Side-Chain Requirements of a Minibinder for a Cyclic Nucleotide-Binding Domain

A phenylalanine projects from a helix of the target, amid leucines, isoleucines and a methionine, and the binder meets it with two helices at once. The target is a cyclic nucleotide-binding domain-containing protein from a Rhodospirillales bacterium, and the binder is a three-helix protein of 63 residues. All structures and binding effects described here are computed, and none is an experimental finding.

Target sequence: MADKGAVTIECRAGDVLFEQGQPGDRAYMVRDGLLEVSLIVNGDKQVLGAVGPGEIVGEMALIDDQPRMATVTALDDCVLLAIDRASFRTRLDATDKTTRHLLNRFIHLIRAMAARLAESRAQPR

Starting binder: RFRFFFFSYFRRMRLLLQAFRRNGADDSVREPFREEFREIYEEFTDSDESPFIRFLYDFLFER

Modelled complex:
């Protein structure tokens, strides 16, 4: 069966899958293991949460062509399905315009929230 | 397939809103995001996604 642009990869606990601010050329679906999602708030790492089997990370950069919103690190050994940009865009561009527009609107909202958090309501003391 | 993404995005928004609270942000920080989400709902009122968008709004902002 032809590969649908997806490749199984493995990573080890502590591996950084990608970092906030980097360009992105693929998304990852978790098959096994846990990933940690974090971003920098006032120069310090803030953990937002974990991502587990059946969930996806890194796709926002492929939809809106903006940098990675967050840093993703493996919490334990993981098995991931990596989906390259071309394969992802082919599937996305086959969907209706309304769906693509809605995805972009929600992505903008999520990025705005992350940016506001990263700016921080600095409580100096 | 892409409906799956909307559930993921809901969870991401919820995690970010929780992060605001953990960092001591007062509730006014959330208002621009509530307004933007409301604008999205109004923009998609006539789409098949409208009931789903309303459901997400209620869980994120009205509870």
């Amino acid at each position: 069966m032809a590969d649908k642009g997806a490749v199984t990869i493995e990573c080890r606990a502590g591996d950084v899958l990608f970092e906030q601010g980097q360009p992105g050329d693929r998304a990852y679906m978790v098959r096994d293991g846990l990933l940690e999602v974090s971003l920098i708030v006032n120069g310090d790492k803030q953990v937002l949460g974990a991502v587990g089997p059946g969930e996806i990370v890194g796709e926002m950069a492929l939809i809106d062509d903006q940098p990675r919103m967050a840093t993703v690190t493996a919490l334990d050994d993981c098995v991931l399905l990596a989906i390259d940009r071309a394969s992802f865009r082919t599937r996305l561009d086959a969907t209706d315009k309304t769906t693509r527009h809605l995805l972009n609107r929600f992505i903008h909202l999520i990025r705005a929230m992350a940016a506001r958090l990263a700016e921080s309501r600095a409580q100096p003391r | 397939r892409f409906r799956f993404f909307f559930f993921s995005y809901f969870r991401r928004m919820r995690l970010l809103l929780q992060a605001f609270r953990r960092n001591g942000a007062d509730d006014s920080v959330r208002e621009p995001f509530r307004e933007e989400f409301r604008e999205i709902y109004e923009e998609f009122t006539d789409s098949d996604e409208s009931p789903f968008i309303r459901f997400l709004y209620d869980f994120l902002f009205e509870r």

That phenylalanine is Phe106. Mutations and bare positions refer to the binder, while three-letter names refer to the target unless marked otherwise. Each mutant is compared with the working design, the best so far, and its mutations are kept only where stated.

The first mutant combines F33Y and I40M in helix 2, where the original phenylalanine lies against Leu109, Ala112, Met113 and Arg116, and the isoleucine against Arg105 and Phe106. It is predicted to underperform the working design by a wide margin. Methionine keeps both partners, but tyrosine keeps only Met113, perhaps because its hydroxyl fits poorly on this largely nonpolar patch.

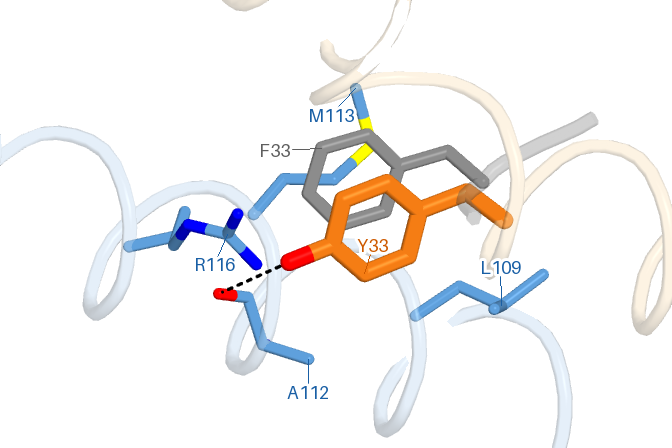
F33Y beside Leu109, Ala112, Met113 and Arg116, with the old side chain gray, the new one orange and target residues blue. Each close-up shows one of several predicted models, with close polar atoms joined by dashes; the text follows the consensus of the predictions, so the two can differ.

F5L replaces a helix 1 ring touching Ile56, Glu59, Ile63, Phe88 and Leu103, while S47L replaces a loop serine that grazes Thr98. Per the model, the pair probably lowers affinity. Position 47 now rests on Thr98, but position 5 retains only Glu59 and Leu103, suggesting a less well filled pocket.

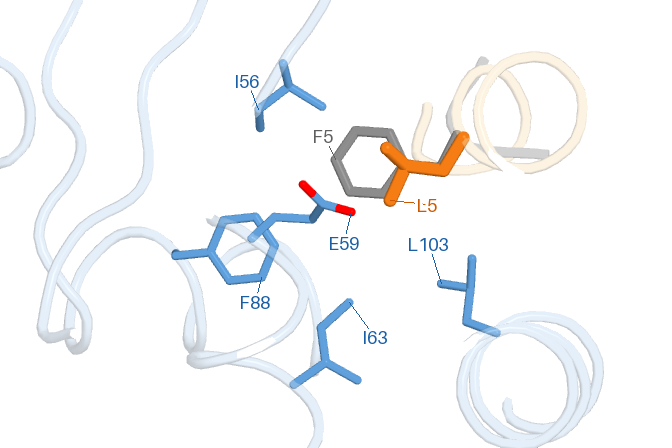
F5L with target Ile56, Glu59, Ile63, Phe88 and Leu103.

Y9L, R11K and E49Y come next. The tyrosine hydrogen-bonds to Glu59 amid Met60, Leu103, Ile107 and Ile110, the arginine pairs with Glu55, and the glutamate in helix 3 lies on Leu102. Grafting them onto the working design improves its predicted grip, and all three are carried forward. Leucine keeps the four nonpolar partners, while the binder's Ser8 takes over bonding to Glu59. Lysine keeps the salt bridge and adds a hydrogen bond to the Ala50 backbone. The new tyrosine covers Thr98, Thr99 and Leu102 and hydrogen-bonds to Thr99. Any of these could contribute.

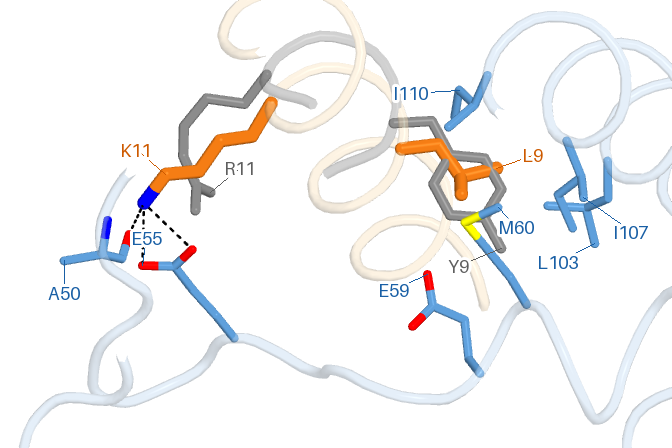
Y9L and R11K with target Ala50, Glu55, Glu59, Met60, Leu103, Ile107 and Ile110.

L16M alters a helix 1 leucine among Leu48, Ile110, Met113 and Ala114, and F44Q a helix 2 ring against Thr98, His101 and Leu102. This mutant is expected to bind less well than the working design. Methionine trades Ile110 for Met69, whereas glutamine hardly reaches the target, making lost aromatic packing the likelier cause.

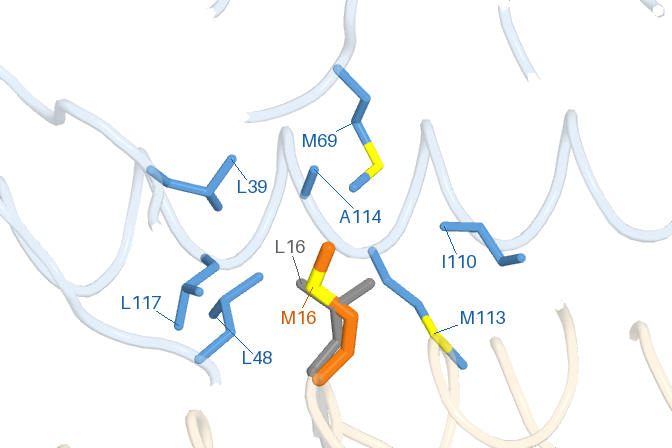
L16M among target residues including Leu48, Met69, Ile110 and Met113.

R22K changes an arginine bonded to the Val47 backbone, and L56F a helix 3 leucine resting on Phe106. The model suggests that affinity is essentially unaltered. Both contacts disappear, but the binder's Phe10 and Ile53 now meet Phe106, which may compensate.

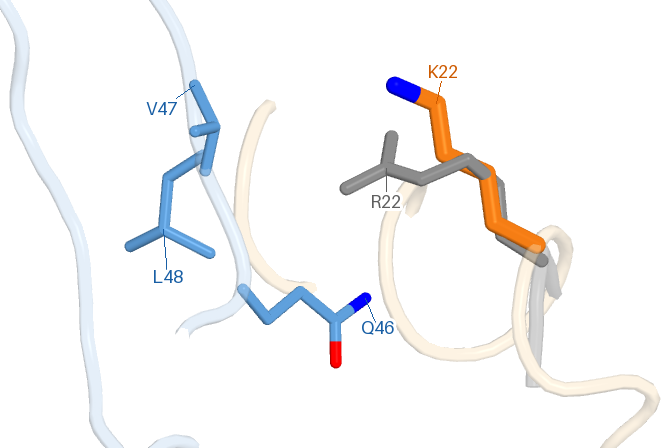
R22K with target Gln46, Val47 and Leu48.

S8D, I40R and Y49K put charges in place of the serine bonded to Glu59, the isoleucine on Arg105 and Phe106, and the tyrosine over Thr98, Thr99 and Leu102. Together they greatly loosen the predicted grip. Lysine gains a salt bridge to Asp96 but leaves Leu102, aspartate sits near the like-charged Glu55, and arginine loses both original partners. Repulsion and lost packing plausibly outweigh the new ion pair.

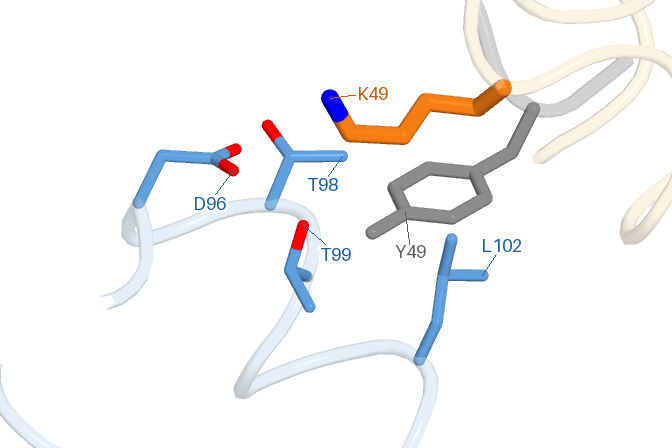
Y49K with target Asp96, Thr98, Thr99 and Leu102.

M13Q replaces a helix 1 methionine spanning Phe106, Ile110 and Met113, and E39K a glutamate that only brushes Arg105. The mutant falls short of the working design in predicted binding. Lysine finds no stable partner and glutamine holds only Ile110, as might be expected of an amide on a hydrophobic surface.

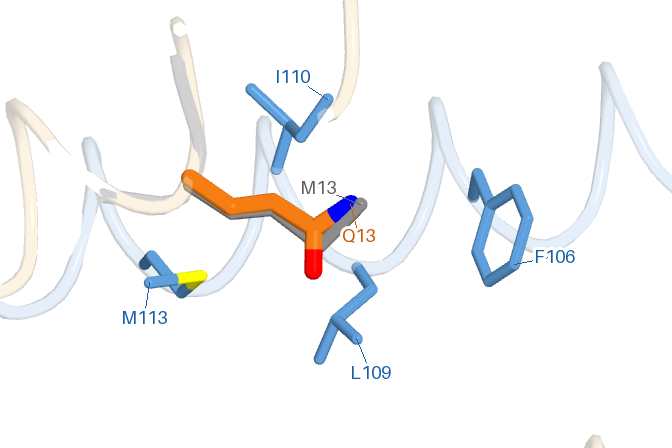
M13Q with target Phe106, Leu109, Ile110 and Met113.

F37L shrinks a helix 2 side chain on Phe106 and Leu109, while I40W enlarges its neighbor on Arg105 and Phe106. Computed affinity probably falls. Leucine scarcely meets Leu109, and although tryptophan adds Leu102 and Leu109, contacts are lost at positions 13, 29 and 36. The bulky ring may be displacing the binder.

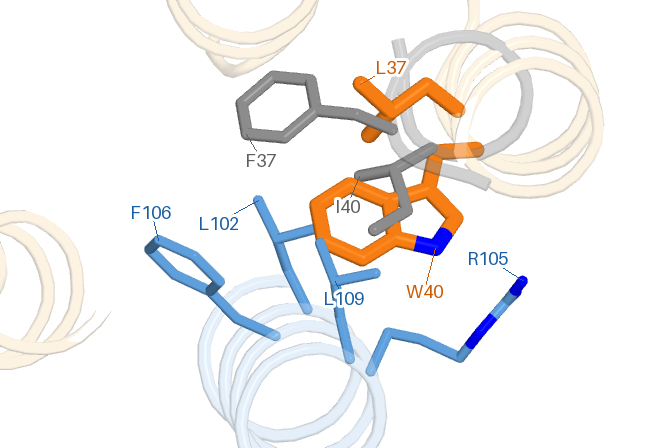
I40W and F37L with target Leu102, Arg105, Phe106 and Leu109.

E39F and F44W replace the glutamate near Arg105 and the phenylalanine on Thr98, His101 and Leu102. These substitutions weaken the modelled grip sharply. Position 39 still makes little contact, tryptophan loses His101, and the binder's Glu43 loses its hydrogen bond to that histidine. As with glutamine, a departure from phenylalanine at 44 appears to disturb this patch.

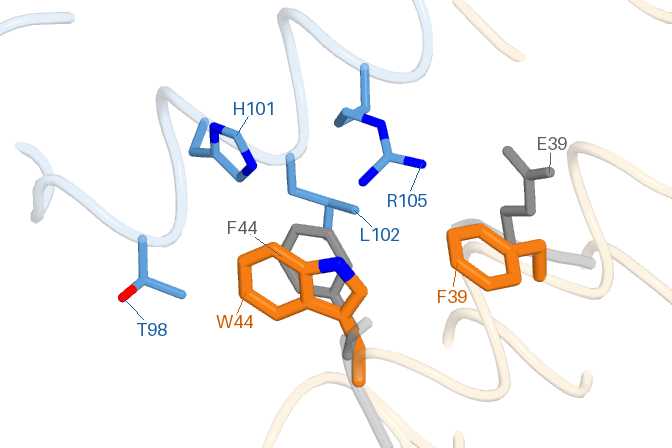
F44W and E39F with target Thr98, His101, Leu102 and Arg105.

L16M and F37L now appear together, replacing the leucine among Leu48, Ile110, Met113 and Ala114 and the ring on Phe106 and Leu109. The mutant is predicted to match the working design. Methionine again reaches Met69, and the new leucine keeps Leu109. This tolerance points to F44Q and I40W as the likelier sources of the earlier losses.

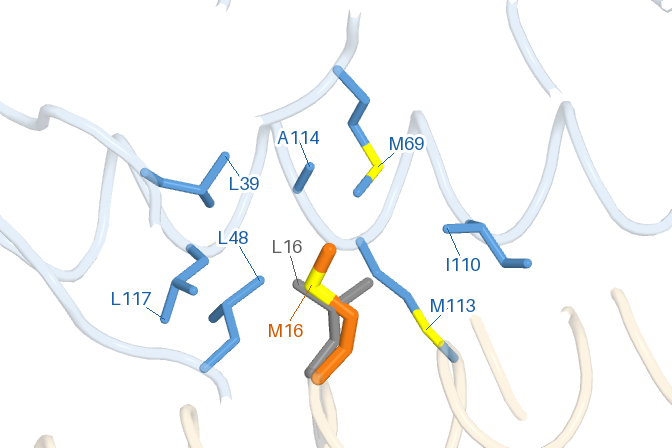
L16M with surrounding target residues, including Leu48, Met69, Met113 and Ala114.

L9I alters the leucine among Met60, Leu103, Ile107 and Ile110, and F20W the helix 1 ring on Met113, Arg116 and Leu117. By the model's estimate, affinity drops steeply. Tryptophan keeps all three partners, but isoleucine touches only Phe106 and Ile110. Branching close to the backbone may stop it reaching into the pocket, though tryptophan's bulk could also matter.

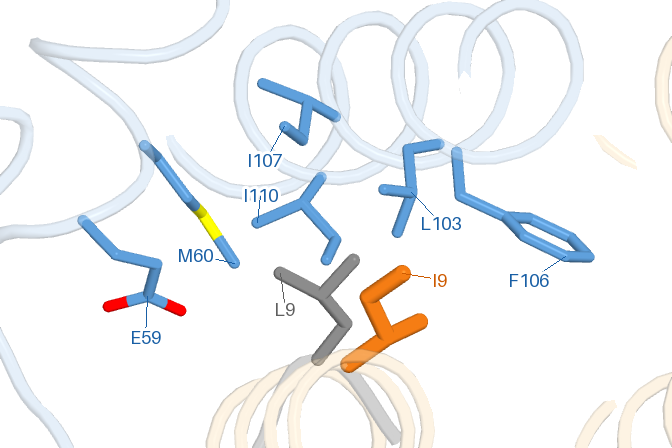
L9I amid target residues including Met60, Leu103, Phe106, Ile107 and Ile110.

F2V shortens a loop residue on Thr95, and Y49F removes the hydroxyl bonded to Thr99. Introducing both leaves the predicted grip about the same. Valine touches Thr95 and Thr99, and phenylalanine still covers Thr98, Thr99 and Leu102, so the ring at 49 seems to matter more than its hydrogen bond.

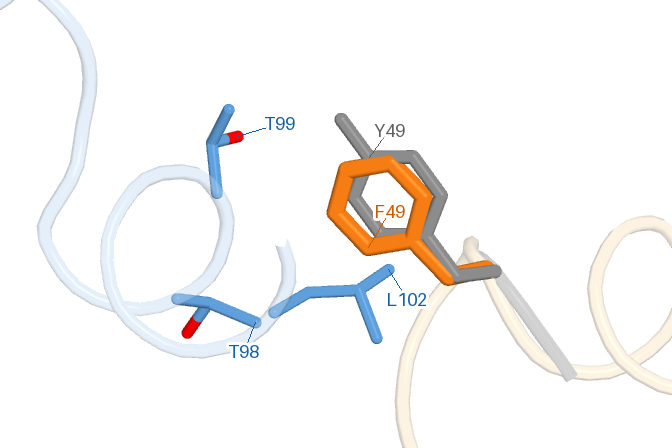
Y49F with target Thr98, Thr99 and Leu102.

I40M, at the isoleucine on Arg105 and Phe106, returns with F61G, at a helix 3 ring lacking any stable target contact. This mutant is predicted to trail the working design badly. Methionine keeps both partners, so the contacts do not explain the loss. Glycine may destabilize the helix, although I40M was also present in the first mutant.

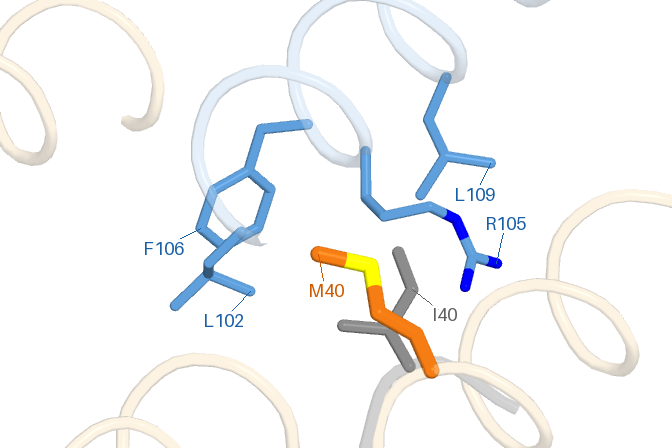
I40M with target Leu102, Arg105, Phe106 and Leu109.

S8L, F33Y and F37E replace the serine bonded to Glu59 and two rings that together span Phe106, Leu109, Ala112, Met113 and Arg116. The model indicates a large fall in affinity. It cannot place the binder reliably, so the new contacts are unknown, but a charge facing Phe106 and Leu109 would plausibly be costly.

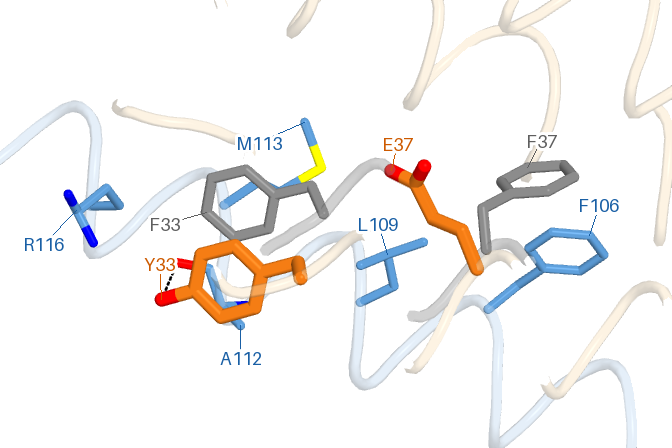
F33Y and F37E with target Phe106, Leu109, Ala112, Met113 and Arg116.

M13G, F20M and E36Q change the methionine on Phe106, Ile110 and Met113, the ring on Met113, Arg116 and Leu117, and a glutamate bonded to His108. Adding them loosens the computed grip. Position 20 keeps its partners, but the His108 bond goes, glycine makes almost no contact, and positions 9, 12 and 16 all leave Ile110. As with M13Q, poorer nonpolar packing at 13 is a likely cause.

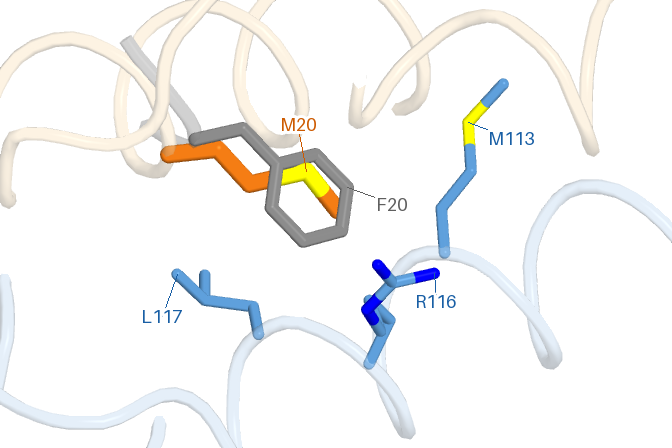
F20M with target Met113, Arg116 and Leu117.

L16V and F33V shorten two side chains flanking Met113, one also touching Leu48, Ile110 and Ala114, the other Leu109, Ala112 and Arg116. The mutant is expected to bind far less well than the working design. Position 16 keeps only Met113, and position 33 only Leu109 and Met113. Valine appears too short to cover these surfaces.

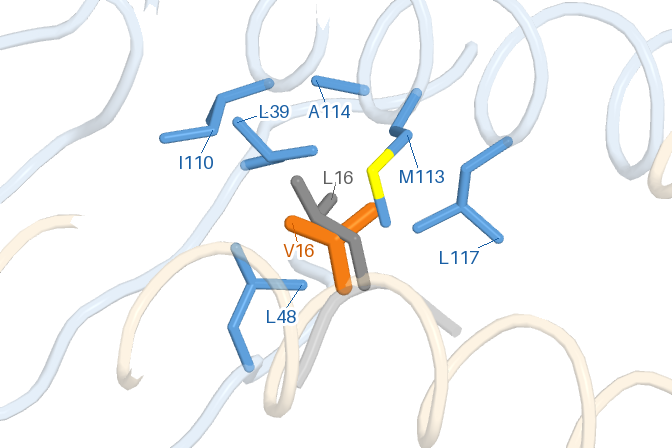
L16V among target residues including Leu48, Ile110, Met113 and Ala114.

F5L recurs with L15D. In the working design the ring at 5 now touches only Phe88, and the helix 1 leucine at 15 lies on Leu48 and Gly49. Per the model, the pair probably boosts affinity, and both are carried forward. The new leucine reaches Ile56, Glu59, Phe88 and Leu103, aspartate keeps Leu48, and the binder's Arg12 gains Val37 while giving up its bonds to Ile56 and Glu59. Since F5L earlier accompanied a loss, any benefit probably depends on its surroundings, or the gain may come from L15D.

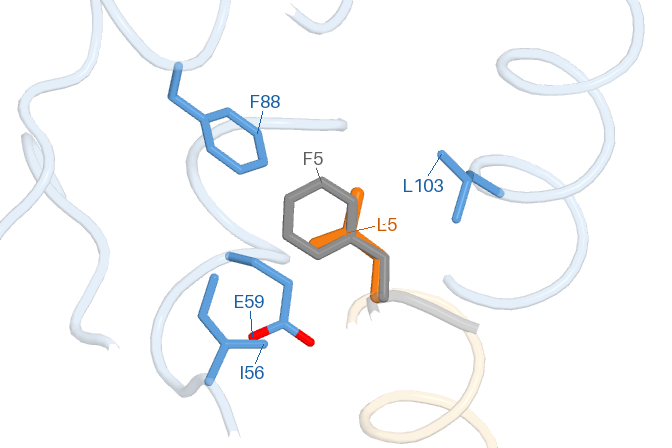
F5L with target Ile56, Glu59, Phe88 and Leu103.

N23L and E36Q alter hydrogen-bond partners of Gln46 and His108, and D48K a loop aspartate with no stable contact. Grafting on all three leaves the predicted grip essentially unchanged. Both bonds vanish, but leucine lies against Gln46 and Leu117 and lysine pairs with Asp96, so gains and losses may cancel.

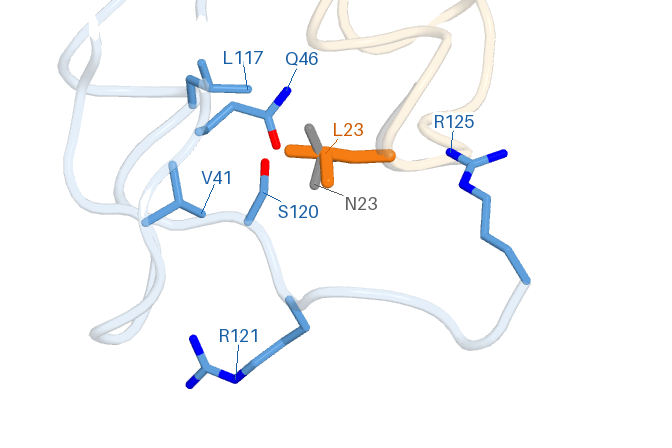
N23L with nearby target residues, including Gln46 and Leu117.

D48K, at the same unengaged aspartate, is then paired with F61K, at a ring that now grazes Met113. The mutant is predicted to underperform the working design severely. Neither lysine engages the target firmly, and the binder's Glu43 loses its bond to His101. Because D48K was tolerated before and F61G also accompanied a large loss, the ring at 61 may support the binder's own fold.

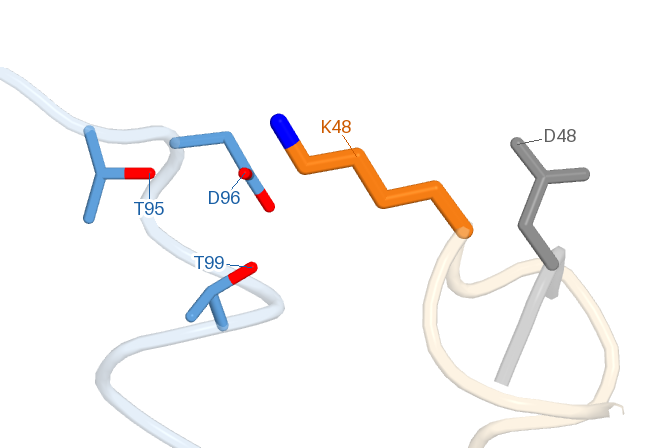
D48K with target Thr95, Asp96 and Thr99.

The best design overall carries F5L, Y9L, R11K, L15D and E49Y. Its interface is modelled with confidence, and it is predicted to bind far better than the starting binder.

Final binder: RFRFLFFSLFKRMRDLLQAFRRNGADDSVREPFREEFREIYEEFTDSDYSPFIRFLYDFLFER

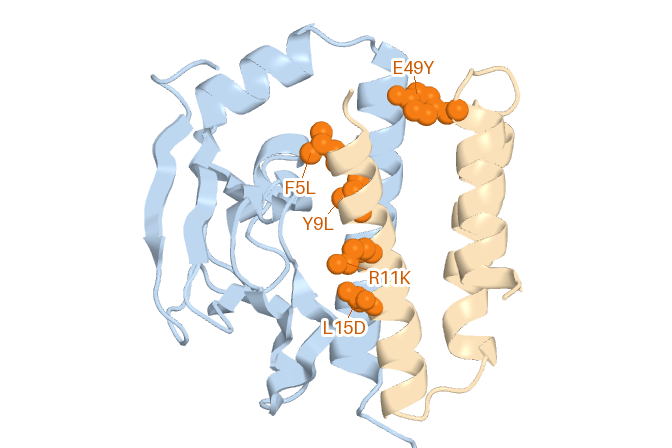
The final complex, with the target pale blue, the binder pale orange and side chains that differ from the start as orange spheres.

The predictions favor close nonpolar coverage of the target helix bearing Leu102, Phe106, Leu109, Ile110 and Met113. That means leucine at binder position 9, methionine at 13, leucine or methionine at 16, isoleucine at 40 and phenylalanine at 20, 33 and 44. Position 37 accepts phenylalanine or leucine, position 49 suits an aromatic ring, and leucine at 5 is favored in the company of aspartate at 15. Serine at 8 and a basic residue at 11 complement Glu59 and Glu55, while the peripheral hydrogen bonds from 22, 23 and 36 appear exchangeable.

With the caution that every mutation was tested alongside others, the predictions argue against polar or very small residues on the hydrophobic face, side chains branched close to the backbone at 9, 16 and 33, tryptophan at 20, 40 and 44, and an acid at 8. They also favor keeping the phenylalanine at 61, even though it hardly meets the target.